# Side-chain substitutions in a minibinder against a Bacillus restriction endonuclease

An isoleucine on a surface loop was the most distinctive residue of this site on a Bacillus restriction endonuclease: a hydrophobic side chain among polar and charged neighbours. A 77-residue minibinder directed at the site was varied in steps, each compared with the best design up to that point, called the parent sequence. All structures and outcomes here were computed, and none was measured in an experiment.

Target sequence: MEQKIICFSACSSEAYKNFQESVEQPVSVNQLGKNIKVAIQEVDSSLDSVSIWAMRYSPKNQKLWEKIDEGDIALFYGNRKFISYGKIIKTLMCEQTAKNIFGDTIYKLLIIMEKNKAVDQKRDKLWNTFKYSEIARIQGMMIPNIKVQNELLQLHNNNISSLLNDLLEIKDNVG

Starting binder sequence: GVEQVITDFEAAMEAAGIDTQAQNDASAAFLEGMKRLVRQDPGVARTAEMRSAPRRYRAQFDDPDFTEEDLLAAILR

In the starting model, binder F30, L31, Y57, F66 and L71 surrounded that isoleucine, target I135. Binder F61 lay against target R137, and salt bridges reached target R80, E134 and R137.

## Step 1. Positions 13 and 60

M to Q at position 13 and Q to Y at position 60 gave higher predicted affinity, and the variant became the parent sequence. In the binder's first helix, Q13 hydrogen-bonded to target Q139, which methionine had only grazed. Position 60 lost its backbone hydrogen bond to Q139, as binder Q23 lost its own bond, while binder F61 gained contact there. Pairing two amides may have helped, but neither substitution was tested alone.

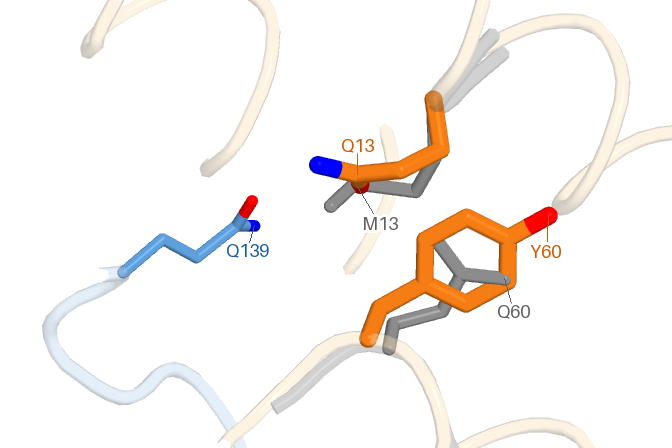
M to Q at position 13 and Q to Y at position 60 beside target Q139, with old side chains gray, new ones orange and target residues blue. The close-ups each come from a single predicted structure, whose polar contacts are dashed; the discussion ignores those that don't recur across predictions.

## Step 2. Positions 18 and 61

With I to A at position 18 and F to Q at position 61, predicted affinity was much lower. The smaller loop residue A18 kept target K60 and L64 but lost K63. In the fourth helix, Q61 only brushed target R137 and Q139, against which the phenyl ring had rested. Both substitutions removed nonpolar surface, a plausible cost, and neither was kept.

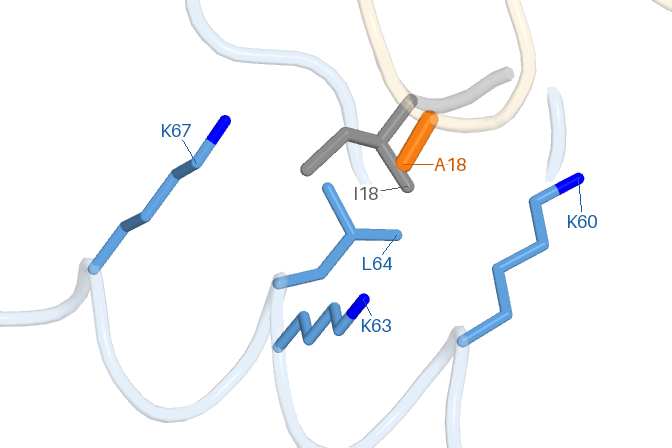
I to A at position 18, with target K60, K63, L64 and K67.

## Step 3. Positions 17 and 61

G to S at position 17 and F to R at position 61 lowered predicted affinity sharply and were discarded. Loop position 17 remained marginal to target K60. R61 made little contact with target R137 or Q139, and binder Q13 lost its hydrogen bond. Arginine probably replaced the ring poorly beside another positive charge, though serine could also have strained the loop.

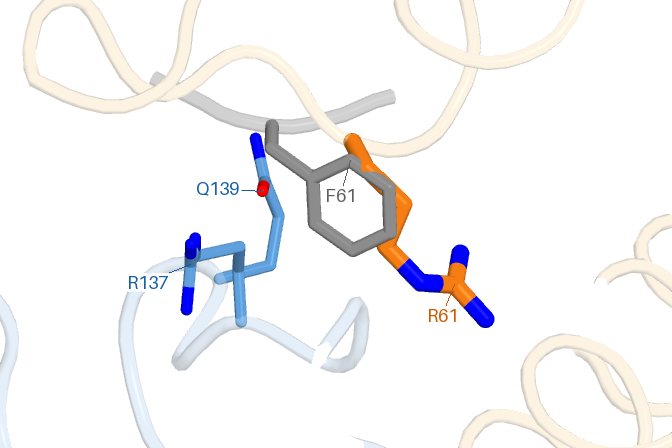
F to R at position 61, with target R137 and Q139.

## Step 4. Positions 31, 40 and 54

L to Y at position 31, Q to E at position 40 and P to L at position 54 raised predicted affinity, and all entered the parent sequence. In the second helix, Y31 preserved leucine's contacts with target E134 and I135 and added a hydrogen bond to E134. Tyrosine suits such a boundary, offering a ring to the isoleucine and a hydroxyl to the carboxylate. Positions 40 and 54 had no persistent target contact before or after, although they might have affected the fold.

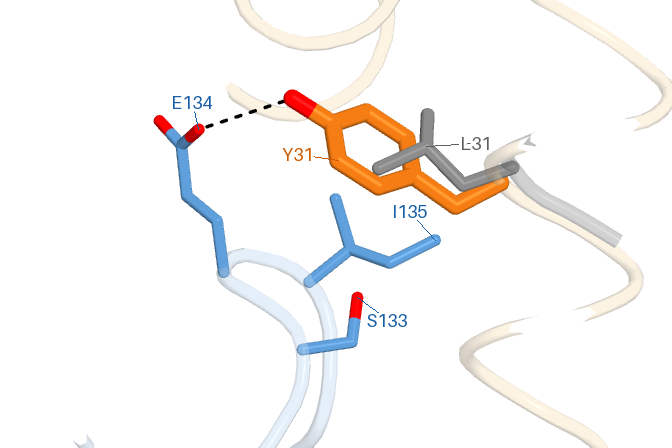
L to Y at position 31, with target S133, E134 and I135.

## Step 5. Positions 24 and 57

After N to L at position 24 and Y to M at position 57, predicted affinity was much lower, and the binder could not be placed reliably. In the parent sequence, which was retained, N24 lay against target Y132, while Y57 contacted target I135 and hydrogen-bonded to its backbone. Methionine has neither ring nor hydroxyl, which may explain the loss.

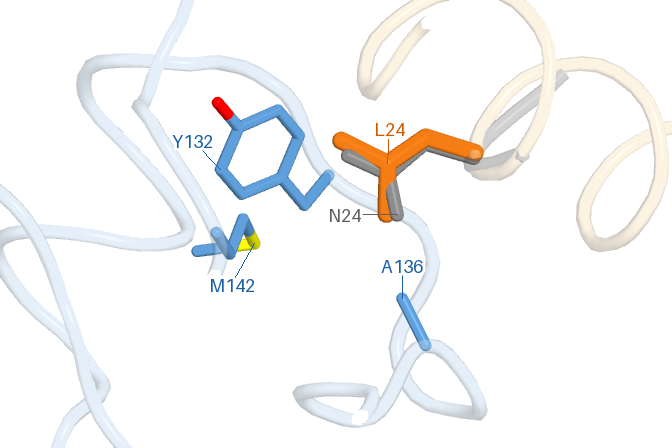
N to L at position 24, with target Y132, A136 and M142.

## Step 6. Positions 57, 61 and 66

Y to L at position 57, F to M at position 61 and F to I at position 66 produced far lower predicted affinity and an uncertain binding position. The original rings had covered target I135, R137 and Q139. The replacements were all hydrophobic, suggesting that shape, or the Y57 hydrogen bond, mattered beyond hydrophobicity. None was adopted.

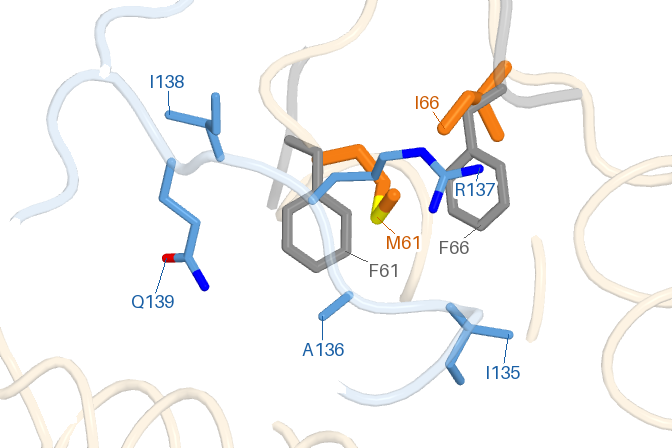
F to M at position 61 and F to I at position 66, laid onto the parent's pose, with target I135, A136, R137, I138 and Q139.

## Step 7. Positions 60 and 71

Y to E at position 60 with L to E at position 71 left predicted affinity much lower, and the pair was dropped. No dependable complex emerged. Y60 had been peripheral to target Q139, whereas L71, in the fifth helix, had rested against target I135. Burying a carboxylate beside that isoleucine would probably be costly.

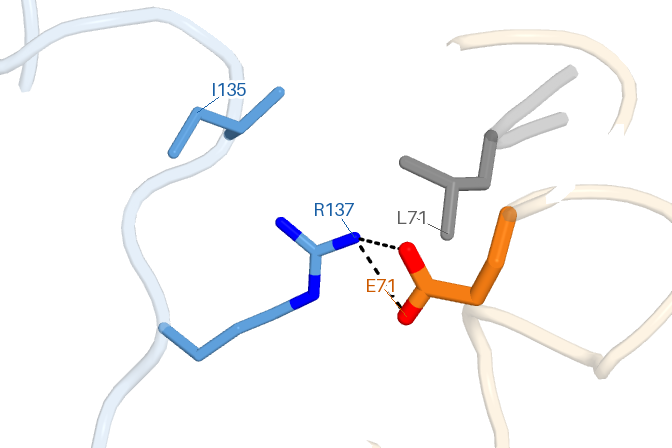
L to E at position 71, with target I135 and R137.

## Step 8. Positions 23, 62 and 77

Q to R at position 23, D to E at position 62 and R to H at position 77 left predicted affinity about the same, so the parent sequence stood. R23 brought positive charge near target K60, and H77 gave up the salt bridge to target E134. E62 gained a hydrogen bond between its backbone and that of target S12. These effects may have cancelled, or each may have been small.

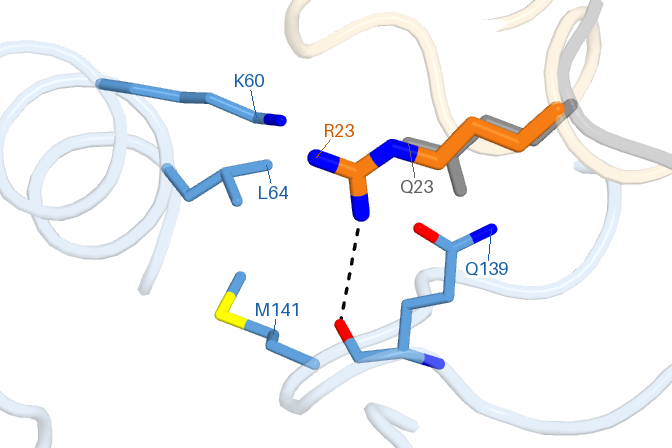
Q to R at position 23, with target K60, L64, Q139 and M141.

## Step 9. Positions 30 and 31

F to K at position 30 and Y back to L at position 31 made predicted affinity much lower, and neither was kept. K30 scarcely reached target I135, which the ring had covered. L31 still met I135 but lost the hydrogen bond and contact with target E134. Because earlier parents had carried leucine, the charged lysine was the likelier main cause.

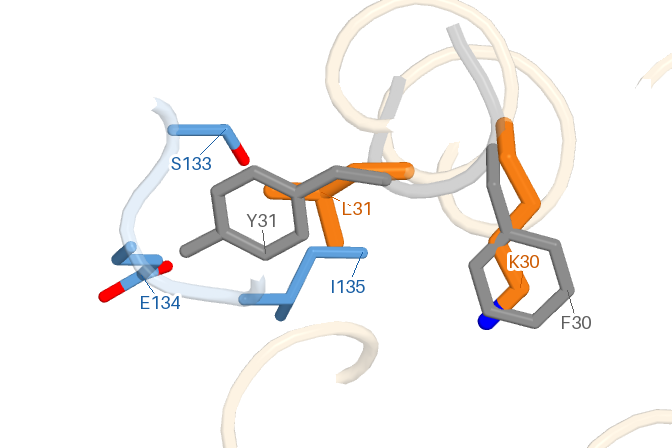
F to K at position 30 and Y to L at position 31, with target S133, E134 and I135.

## Step 10. Positions 61 and 65

F to L at position 61 and D to Y at position 65 were set aside with much lower predicted affinity. L61 reached target R137 but no longer Q139. Loop residue Y65 lay against target N79 and R80 without aspartate's backbone hydrogen bond to R80, and binder D70 lost its salt bridge there. A bulky neutral ring may have disrupted the acidic surroundings of that arginine.

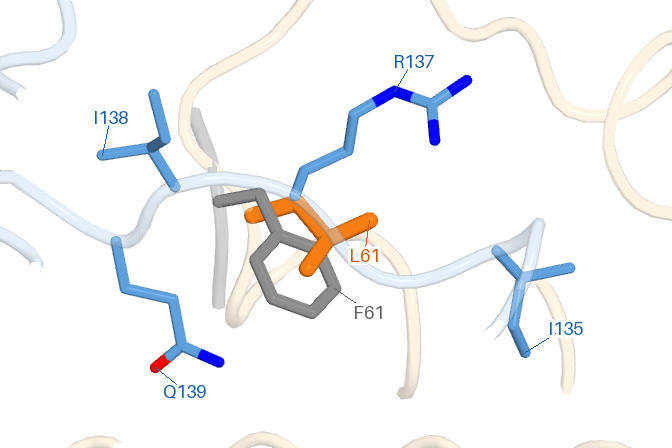
F to L at position 61, with target I135, R137, I138 and Q139.

## Step 11. Positions 60, 61 and 64

For Y to H at position 60, F to L at position 61 and P to R at position 64, predicted affinity was far lower, and the parent sequence remained. H60 stayed marginal to target Q139, and L61 again lost it. R64 hardly met target C11, where proline had sat closely. Removing proline may also have loosened the binder loop, and new contacts from binder D62 and D63 did not compensate.

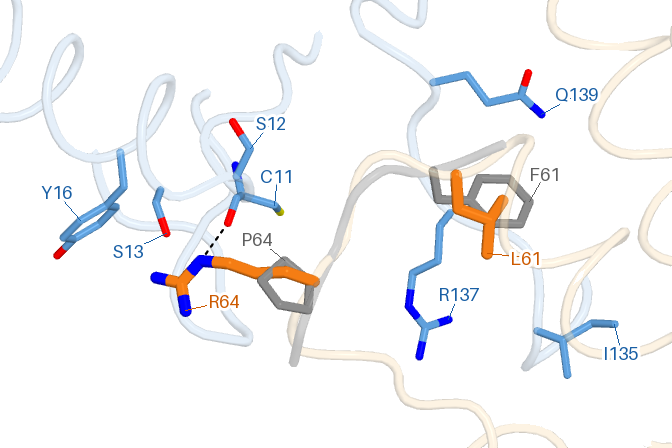
F to L at position 61 and P to R at position 64, with target C11, S12, S13, Y16, I135, R137 and Q139.

## Step 12. Positions 13, 65 and 74

Q back to M at position 13, D to L at position 65 and A to M at position 74 caused a large fall in predicted affinity and were not retained. M13 forfeited the hydrogen bond to target Q139. L65 kept the backbone bond to target R80 and added contact with N79, while M74 reached further onto target E134 and I135. The added contact apparently did not repay the lost amide and negative charge.

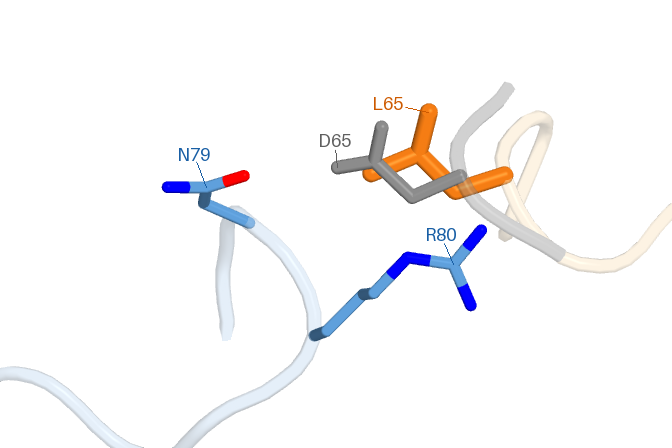
D to L at position 65, with target N79 and R80.

## Step 13. Positions 18 and 70

I to T at position 18 and D to E at position 70 yielded higher predicted affinity and a new parent sequence. T18 maintained contact with target K60, K63 and L64 and added backbone and side-chain hydrogen bonds to target K67. Threonine is branched like isoleucine, but its hydroxyl suits a lysine-rich helix. E70 preserved the salt bridge to target R80. The new bonds were a plausible, though unisolated, source of the gain.

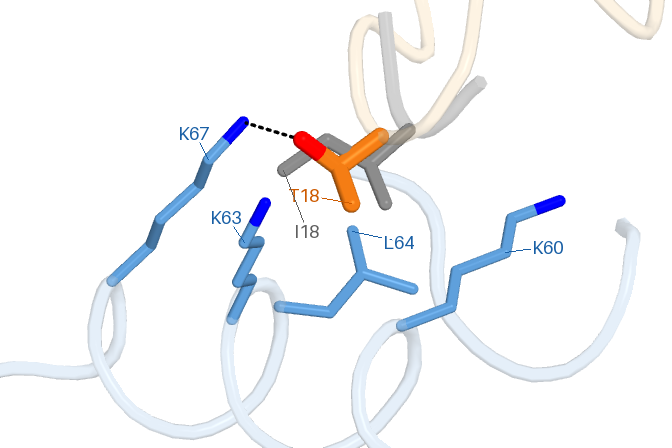
I to T at position 18, with target K60, K63, L64 and K67.

## Step 14. Positions 21 and 61

With Q to A at position 21 and F to L at position 61, predicted affinity was lower, and neither was carried forward. Alanine lost the hydrogen bond and contact that binder Q21 had made with target N145, and L61 once more lost target Q139. Binder G17 and T18 also shed backbone bonds to target K60 and K67, so the cost may have been distributed.

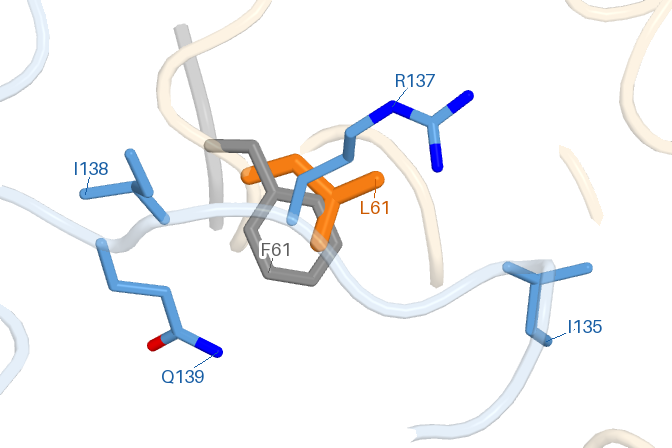
F to L at position 61, with target I135, R137, I138 and Q139.

## Step 15. Positions 21, 28 and 71

Q to H at position 21, A to S at position 28 and L to F at position 71 lowered predicted affinity and were discarded. H21 still hydrogen-bonded to target N145 but fitted less closely against it. Position 28 remained marginal to target S133, F71 still met target I135, and binder G17 lost its bond to target K60. These modest shifts identified no clear cause.

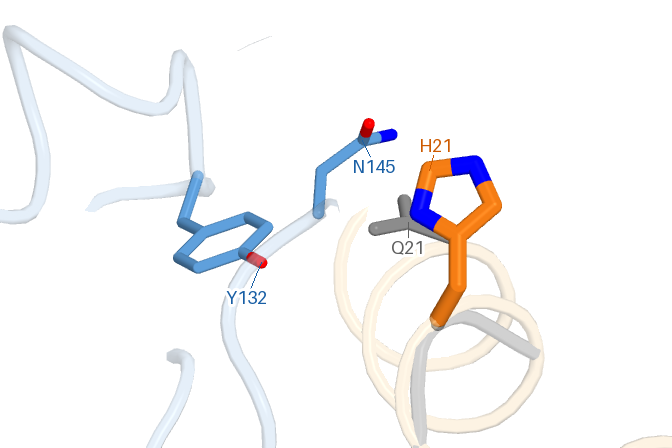
Q to H at position 21, with target Y132 and N145.

## Step 16. Positions 20 and 74

T to E at position 20 and A to H at position 74 gave lower predicted affinity, leaving the parent sequence unchanged. E20 kept target M142, reached Y132 and P144, and exchanged a hydrogen bond to the I143 backbone for bonds to Y132 and the N145 backbone. H74 bonded to target E134 and contacted I135. However, binder G17 and T18 lost backbone bonds to target K60 and K67, suggesting that the larger side chains displaced this loop.

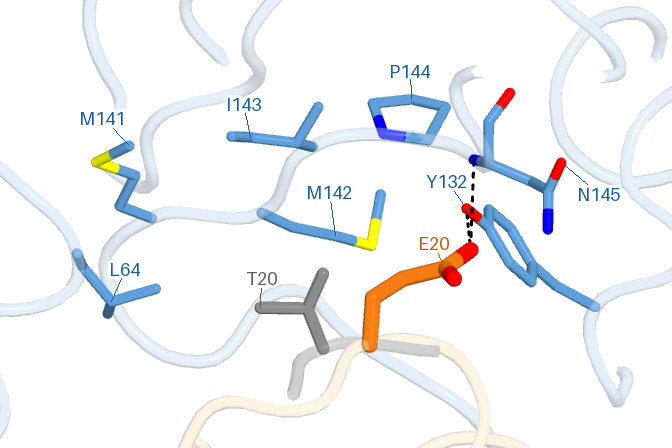
T to E at position 20, with target L64, Y132, M141, M142, I143, P144 and N145.

## Step 17. Positions 13, 57 and 64

Q to E at position 13, Y to F at position 57 and P to H at position 64 resulted in much lower predicted affinity, with no trustworthy placement, and were dropped. The original residues had engaged target Q139, I135, and C11 and S12, respectively. Phenylalanine lacks the hydroxyl available to bond with the I135 backbone, but the new charge or lost proline could equally have contributed.

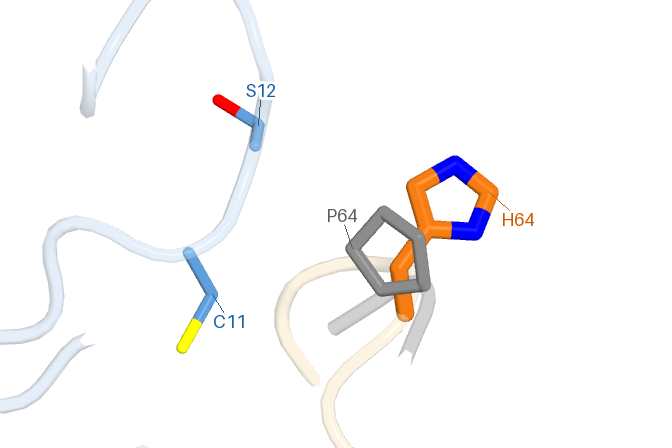
P to H at position 64, with target C11 and S12.

## Step 18. Positions 19 and 66

Following D to E at position 19 and F to N at position 66, predicted affinity was far lower, and the parent sequence was kept. Position 19 lost only a faint contact with target K67, although binder G17 and T18 again lost backbone bonds. N66 retained target R137 but not I135, probably because a small polar amide could not cover the isoleucine.

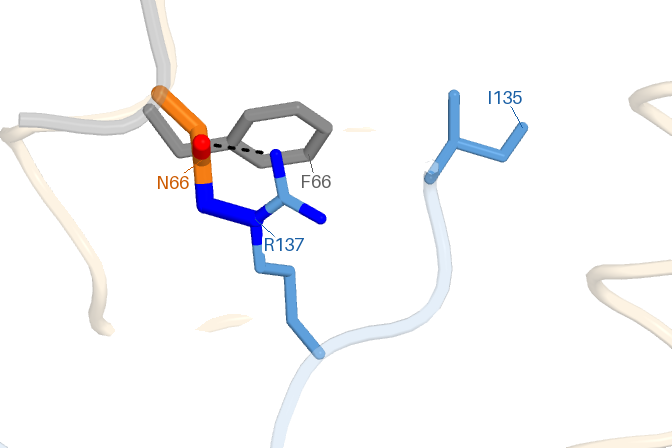
F to N at position 66, with target I135 and R137.

## The final design and what the predictions favor

The best design came from step 13 and combined the substitutions of steps 1, 4 and 13. Its interface was modelled with confidence, and its predicted affinity was much higher than that of the starting binder.

Final binder sequence: GVEQVITDFEAAQEAAGTDTQAQNDASAAFYEGMKRLVREDPGVARTAEMRSALRRYRAYFDDPDFTEEELLAAILR

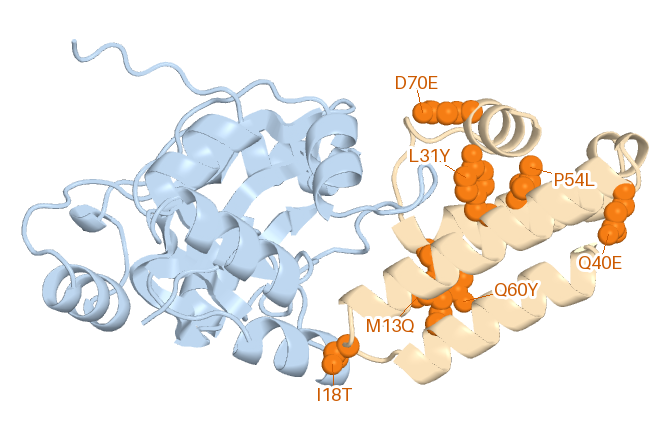
The final complex, with the target pale blue, the binder pale orange and side chains that differ from the start as orange spheres.

Because substitutions always came in groups, the preferences at single positions were inferences. The predictions favored a largely aromatic enclosure of target I135, built from binder F30, Y31, Y57, F66 and L71, with the tyrosines bonding to target E134 and the I135 backbone. They also favored phenylalanine at binder position 61, spanning target R137 and Q139. Every variant that replaced it had lower predicted affinity.

Around this core, the favored binder side chains were mostly polar: Q13 for target Q139, T18 for target K67, T20 for the target I143 backbone, and Q21 for target N145. Acidic binder residues at 65 and 70 suited target R80, and binder P64 fitted against target C11 and S12. The predictions argued against placing charged or small polar groups beside target I135, exchanging the core rings for aliphatic chains, and adding bulk that gained local contacts while existing hydrogen bonds were lost.